A nanobody against a Clp protease ATP-binding subunit

The surface this binder covers is a patch of helices and loops, part greasy and part charged, that includes the start of the target chain. The target comes from the ATP-binding subunit of an ATP-dependent Clp protease of Gammaproteobacteria, and the binder is a nanobody. Every structure and binding outcome here is computed, and none is measured.

Target sequence: MKTVLIIKGLRQKYEAHHDVRYTNKAIQAAVDLSVKYITDRHLPDKAIDVIDEAGAKTRLIAPSKRKKTINVSDIESVVAKIARIPEKNGF

Starting nanobody: QVQLQESGGGLVQAGGSLRLSCAASGQTSSIDIMGWFRQAPGKEREFVALIYLSKGKTYYADSVQGRFTISRDNAETTVYLQMNSLKPEDTAVYYCAAALSSNYNSDDLFKYWGQGTQVTVSS

The predicted pose of the binder on its target:
């Protein structure tokens, strides 16, 4: 049974909390990239942390420019930051 | 090997309560997470709740938050799902699942599954 089902069950909580939506591909990327690149944390927590940070990151942007949809590239940026991977050479 | 056996399912009226149990047997010392999933006819299996056996940390699906409580016994090889304020949409087969500590970085986190127990909530 895939970890993504756990994240899907929690998704609306984070969408409501951060006033964003996550694409299905972003949810899967949070699982896959955290498995591959975040080796000092464990599932399901590390995938949840990535989702939470990606949503929280939108609060740092001016409201008029704030995106509502979190996509794969947003997940990649968060994972790269956590794993200290340069974004140009990310994934 | 680990075997999981659910019990406690049945028919209940909307607004009622049920308590599901899942007993783990076999090589249980390596189990780190236990949880509950459910599947209604014609629908995808969905997450309900999980608990870390060592620390007691829990996660709940939004659909059950505040109504369902996952807990464990003192031996930490049996988990329970207390289901309150049941709704017809909670009708499903409920499956117990277990993850080993060796599965932490696996995309397929839950290796072991019970056979399921039917919960039917009538209106």
């Amino acid at each position: 049974m895939k970890t993504v089902l756990i994240i899907k069950g929690l998704r609306q909580k984070y969408e409501a909390h951060h006033d964003v939506r996550y694409t299905n591909k972003a949810i899967q990327a949070a699982v896959d990239l955290s498995v591959k690149y975040i080796t000092d944390r464990h599932l399901p927590d590390k995938a949840i942390d990535v989702i939470d940070e990606a949503g929280a990151k939108t609060r740092l942007i001016a409201p008029s420019k704030r995106k509502k949809t979190i996509n794969v590239s947003d997940i990649e940026s968060v994972v790269a930051k956590i794993a200290r991977i340069p974004e140009k050479n990310g994934f | 090997q680990v075997q999981l056996q659910e019990s406690g399912g049945g028919l209940v009226q909307a607004g009622g309560s049920l308590r599901l149990s899942c007993a783990a047997s076999g090589q249980t010392s390596s189990i780190d997470i236990m949880g509950w999933f459910r599947q209604a006819p014609g629908k995808e299996r969905e997450f309900v709740a999980l608990i870390y056996l060592s620390k007691g940390k829990t996660y709940y699906a939004d659909s059950v938050q505040g109504r369902f409580t996952i807990s464990r016994d003192n031996a930490e090889t049996t988990v329970y799902l207390q289901m309150n304020s049941l709704k017809p949409e909670d009708t499903a087969v409920y499956y117990c699942a277990a993850a080993l500590s060796s599965n932490y970085n696996s995309d397929d986190l839950f290796k072991y599954w019970g056979q399921g127990t039917q919960v039917t909530v009538s209106s």

Residues are numbered sequentially along each chain, without an antibody numbering scheme. Substitutions are always in the binder. Each trial alters the best design so far, called the reference, and is compared with it.

1. What does S101P, in CDR3, do to the starting design? Prediction: binding is essentially unchanged. Neither serine nor proline keeps steady contact with the target, although the binder's Tyr52 gains a hydrogen bond to the backbone of target Leu43. The starting design remains the reference.

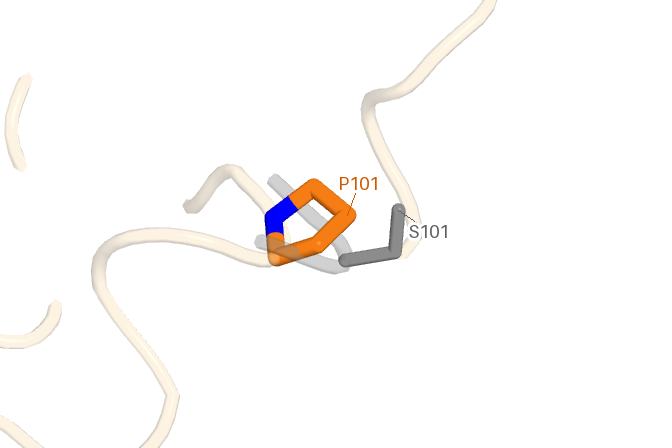
S101P has no target residue near enough to draw; close-ups show the old side chain in gray, the new in orange and target residues in blue. Only one of the repeated predictions is pictured each time, with dashes for its possible hydrogen bonds; the text follows the consensus of the predictions, so the two can differ.

2. What follows from Y59G, in CDR2? Prediction: binding is far weaker. Tyr59 hydrogen-bonds to the target's Asp45 and lies against Asp45 and Ile48. Glycine has neither ring nor hydroxyl, which probably explains why the variant cannot be placed reliably on the target. The reference stands.

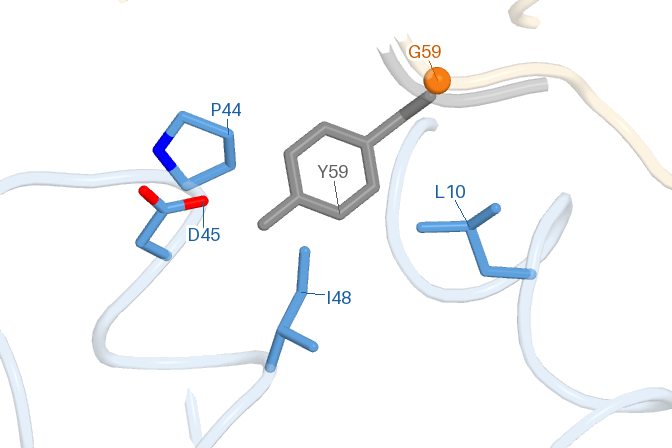
Y59G is shown with target Leu10, Pro44, Asp45 and Ile48.

3. How do L50I and Y52R in CDR2 fare together with S106P and L109T in CDR3? Prediction: binding is stronger. Position 50 shifts its contact from the target's Ile6 to Pro44. Where Tyr52 hydrogen-bonds to target Asp45, Arg52 forms a salt bridge and also bonds to the Leu43 backbone, while the binder's Lys57 loses its own bridge to Asp45.

Ser106 only grazes the target, whereas Pro106 nestles against Val35 and Leu43 and hydrogen-bonds through its backbone to Thr3. Thr109 keeps leucine's backbone bond with target Met1 and adds hydrogen bonds to Met1 and Thr3. Charge pairing and closer packing may both help, but no substitution can be credited alone. All four enter the new reference.

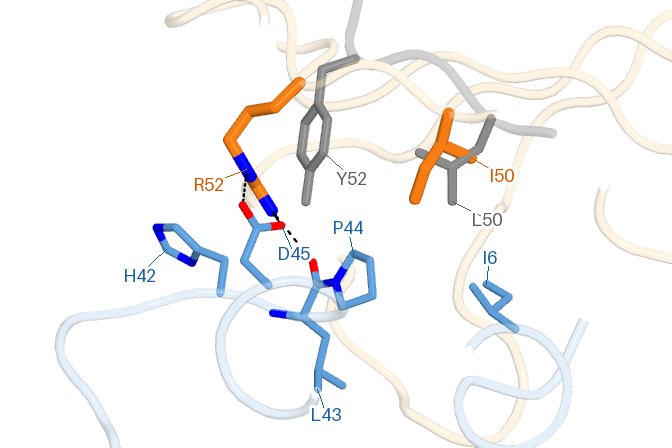
Y52R and L50I are shown with target Ile6, His42, Leu43, Pro44 and Asp45.

4. What happens with I50K and Y59P, both in CDR2? Prediction: binding weakens sharply, and no dependable complex emerges. Lysine brings a charge where Ile50 meets the target's nonpolar Pro44. Proline removes Tyr59's contacts with target Leu10, Asp45 and Ile48 and may distort the strand. Either could be responsible, and neither is kept.

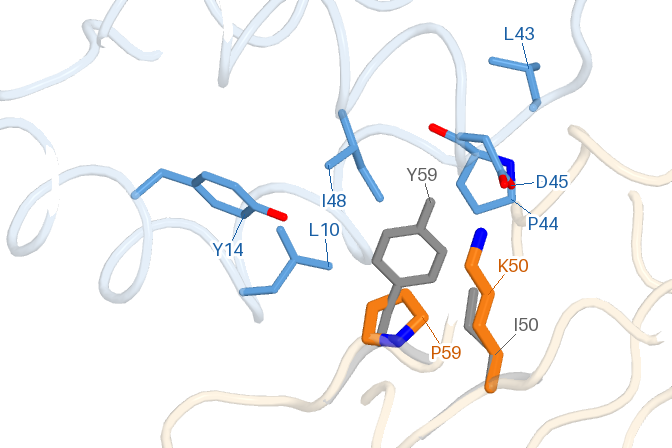
Y59P and I50K are laid onto the reference pose near target Leu10, Pro44, Asp45 and Ile48.

5. What is the effect of D107Y with D108W in CDR3? Prediction: much weaker binding. In the reference, Asp107 only brushes the target's Met1 and Lys2, and Asp108 brushes Met1, so lost contacts explain little. Replacing two acids with bulky rings may reshape the loop, but the variant's position is too uncertain to tell. The pair is dropped.

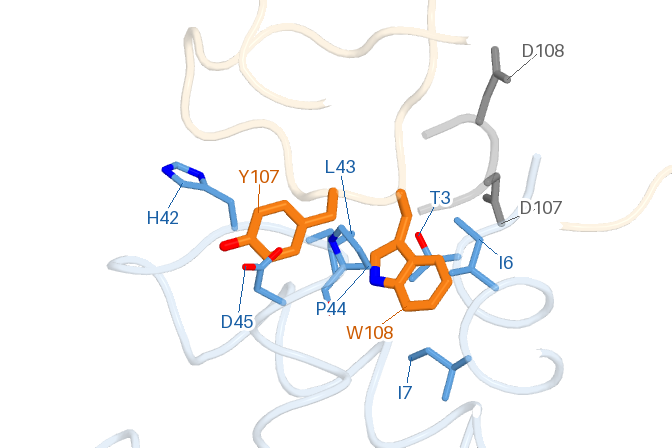
D108W and D107Y are laid onto the reference pose near target Thr3, Ile6, Leu43 and Pro44.

6. Where do I50L and R52G in CDR2, plus D107Y and F110L in CDR3, lead? Prediction: binding falls far below the reference, with no trustworthy placement. Glycine gives up Arg52's salt bridge to target Asp45, a plausible cost. Yet Asp107 goes too, and the side chains touching target Pro44 and Ile6, at positions 50 and 110, both change. The cause stays unresolved, and the set is discarded.

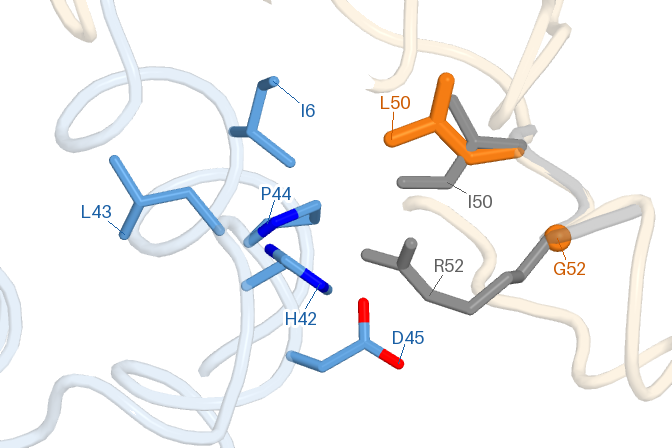
R52G and I50L are overlaid on the reference pose beside target Ile6, Leu43, Pro44 and Asp45.

7. What comes of pairing L100R with S101P in CDR3? Prediction: binding strengthens. Neither position holds a steady target contact before or after. Further along the loop, Thr109 gains a hydrogen bond to the backbone of target Thr3 and a contact with Ile6, which the binder's Phe110 loses. An indirect effect on loop shape is plausible. S101P alone makes no difference in trial 1, but that background differs and L100R is never tested alone. Both carry forward in the new reference.

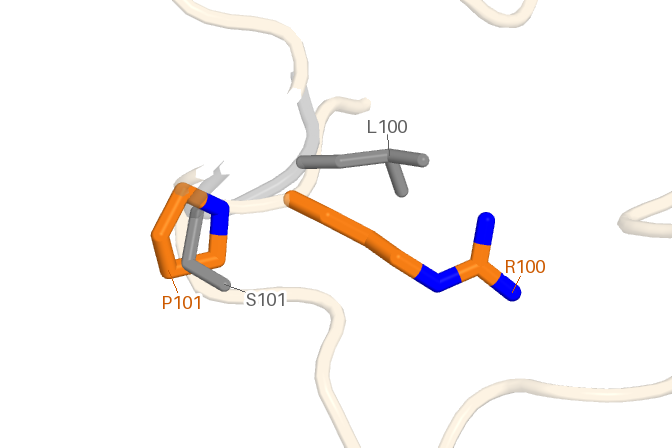
S101P and L100R are shown, with no target residue close enough to include.

8. How does the design respond to D107A, alone in CDR3? Prediction: binding is far weaker, and the complex becomes uncertain. Asp107's faint contact with target Met1 and Lys2 does not account for this. Since alanine is small, added bulk is an unlikely cause. The carboxylate may instead support the loop or attract Lys2, its salt-bridge partner in the starting design. Asp107 stays.

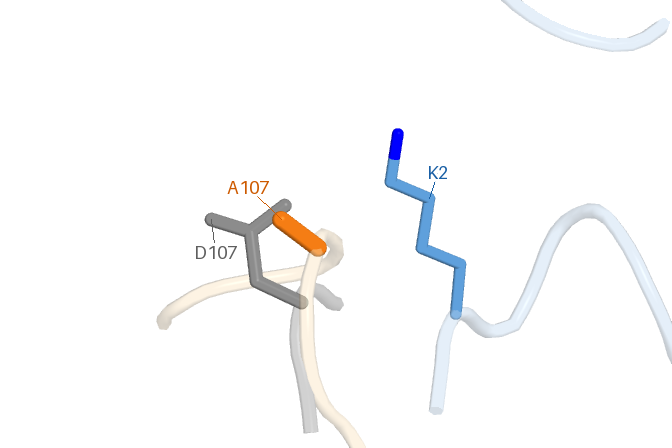
D107A is shown beside target Lys2.

9. What about I33L in CDR1, with N105T, D107Q and T109A in CDR3? Prediction: a large loss of binding, with no reliable arrangement of the two proteins. Ile33 rests against target Pro44, and Asn105 skims Thr3 and Leu43. Alanine removes Thr109's hydroxyl, while glutamine removes Asp107's charge. Given trial 8, the latter might suffice, but the effects cannot be separated. None is retained.

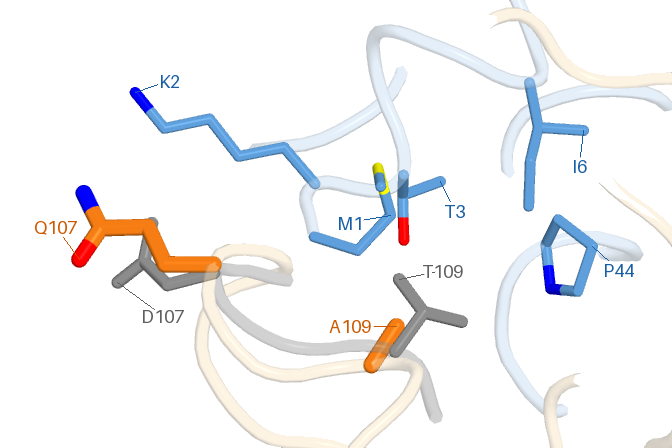
T109A and D107Q are shown with target Met1, Lys2, Thr3, Ile6 and Pro44.

10. What do Y104K and N105R do in CDR3? Prediction: binding becomes much weaker. Tyr104 leans against the target's His42, while Asn105 has only glancing contact with Thr3 and Leu43. Losing the ring or adding two long, positive side chains could be the cause, though the variant gives no credible complex to inspect. The reference is unchanged.

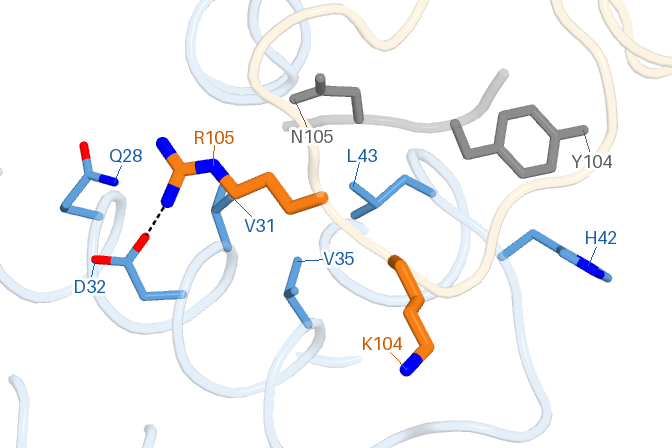
N105R and Y104K are shown near target Asp32, Val35, His42 and Leu43.

11. How does D108Y, alone in CDR3, compare? Prediction: binding drops steeply, leaving the placement in doubt. In the present reference, Asp108 hydrogen-bonds to the backbone of target Met1. A short carboxylate suits a backbone donor, and a large ring probably cannot reproduce that geometry. Asp108 is kept.

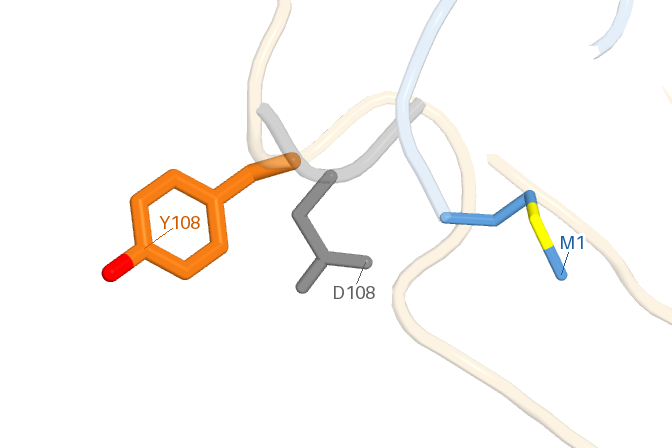
D108Y is shown beside target Met1.

12. What results from R52E in CDR2? Prediction: far weaker binding, without a dependable complex. Arg52 pairs with the target's Asp45 and hydrogen-bonds to the Leu43 backbone. Glutamate cannot donate that bond and would set one negative charge against another, which likely accounts for the loss. Arg52 remains.

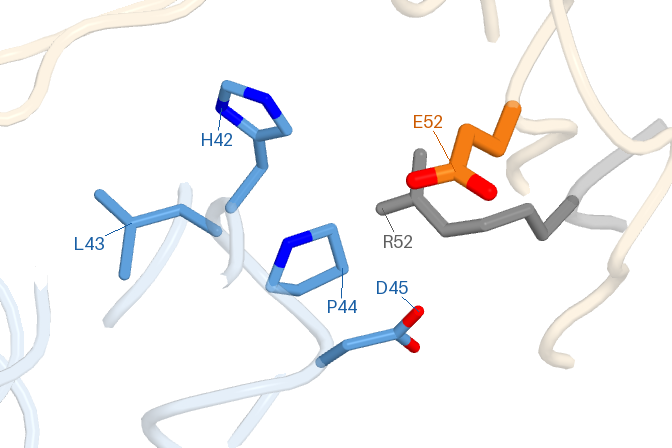
R52E is shown with target His42, Leu43, Pro44 and Asp45.

13. What does T109R bring to CDR3? Prediction: binding is greatly weakened, and the variant has no well-defined position. Thr109 hydrogen-bonds with target Met1 and Thr3 and touches Ile6. Arginine may be too long or too highly charged for this close, partly greasy site. It is not adopted.

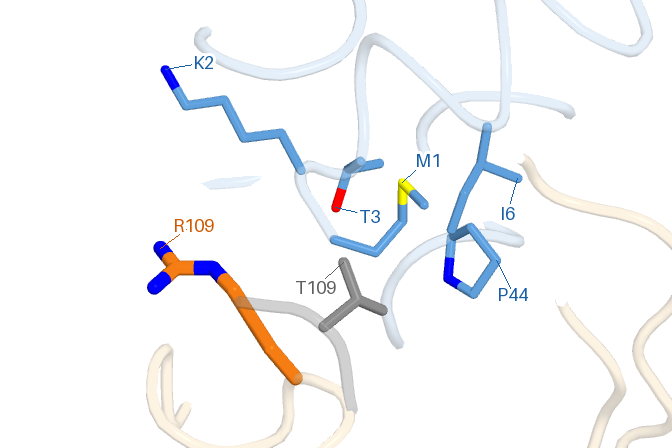
T109R is laid onto the reference pose near target Met1, Thr3, Ile6 and Pro44.

14. How do R52S and Y59D in CDR2 combine with D108G and T109S in CDR3? Prediction: binding is again much weaker, with no reliable placement. The binder gives up the arginine and tyrosine that hold target Asp45 and introduces an acid nearby. It also loses Asp108's bond to target Met1 and Thr109's methyl group. Several of these could contribute, and all four are set aside.

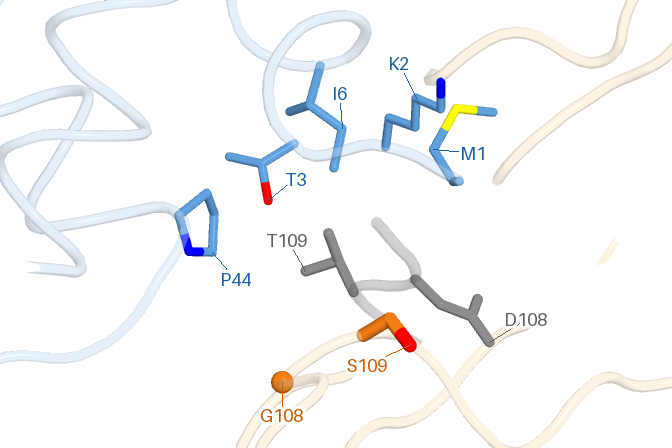
T109S and D108G are overlaid on the reference pose beside target Met1, Thr3, Ile6 and Pro44.

15. What happens when T109L restores the starting residue in CDR3? Prediction: stronger binding. Leucine keeps the backbone bond with target Met1 but gives up threonine's other hydrogen bonds and its contact with Ile6. It settles against target Leu43 and Pro44 instead, while the binder's Pro106 regains a backbone bond to Thr3. Nonpolar packing seems worth more here than the hydroxyl, suggesting that trial 3 owes its gain to its other substitutions. This variant becomes the reference.

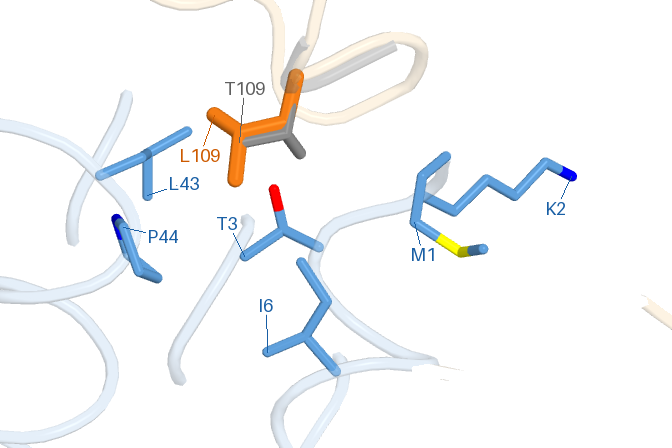
T109L is shown with target Met1, Thr3, Ile6, Leu43 and Pro44.

16. What is the outcome of D107L in CDR3? Prediction: binding weakens greatly, and the complex is uncertain. Asp107 still makes only marginal contact with target Met1 and Lys2, so the contacts offer little explanation. Leucine is near aspartate in size and, like alanine, uncharged, which suggests that the carboxylate matters. The reference holds.

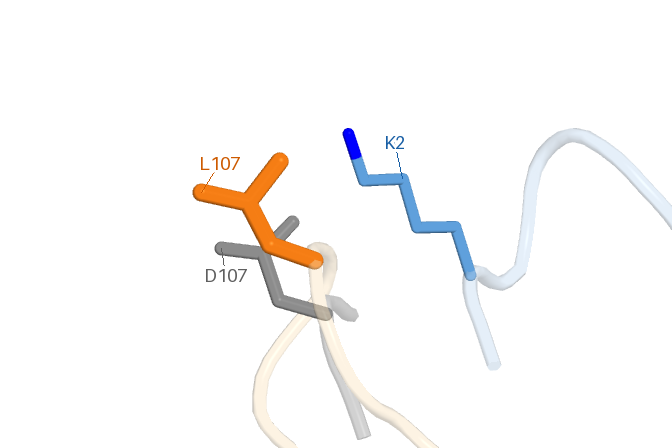
D107L is shown beside target Lys2.

17. What follows from R52G and Y59F in CDR2, with D107I and F110T in CDR3? Prediction: binding is far weaker, with no convincing placement. Phenylalanine keeps Tyr59's ring but lacks its hydroxyl, so with Arg52 gone, neither side chain can hydrogen-bond to target Asp45. Asp107's charge is also lost, while Phe110 only grazes target Ile6 beforehand. No single cause is isolated, and the set is dropped.

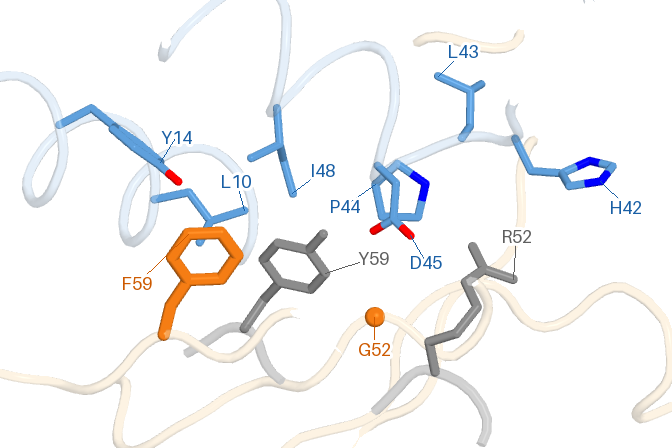
Y59F and R52G are shown near target Leu10, Leu43, Pro44, Asp45 and Ile48.

The best design overall comes from trial 15 and carries L50I, Y52R, L100R, S101P and S106P. Its predicted binding is far stronger than that of the starting design, and its interface is modelled with confidence.

Final nanobody: QVQLQESGGGLVQAGGSLRLSCAASGQTSSIDIMGWFRQAPGKEREFVAIIRLSKGKTYYADSVQGRFTISRDNAETTVYLQMNSLKPEDTAVYYCAAARPSNYNPDDLFKYWGQGTQVTVSS

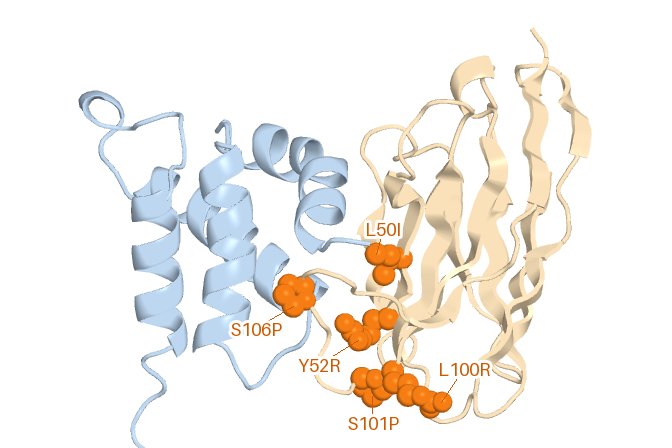
The whole final complex shows the target in pale blue, the binder in pale orange and side chains that differ from the start as orange spheres.

What does this target want from a binder? Around its Asp45, the predictions favor hydrogen-bond donors: a positive Arg52, and Tyr59, whose ring also covers target Leu10 and Ile48. Against the target's Val35, Leu43 and Pro44 they favor nonpolar side chains, supplied by Ile33, Pro106 and Leu109, with Tyr104 beside target His42. The binder's Phe37, Arg45, Phe47, Ile50 and Trp113 cover target Met1, Ile6 and Leu10, and Asp62 bonds to the backbone of target Gly9 and Gln12, though the framework positions among these are untested.

In CDR3, the predictions favor hydrogen bonds to the start of the target chain from positions 106, 108 and 109, an aspartate at 107 despite its slight contact, and Arg100 with Pro101 as a pair. They weigh against an acid at 52, glycine at 59, an uncharged residue at 107, a bulky ring at 108 and arginine at 109.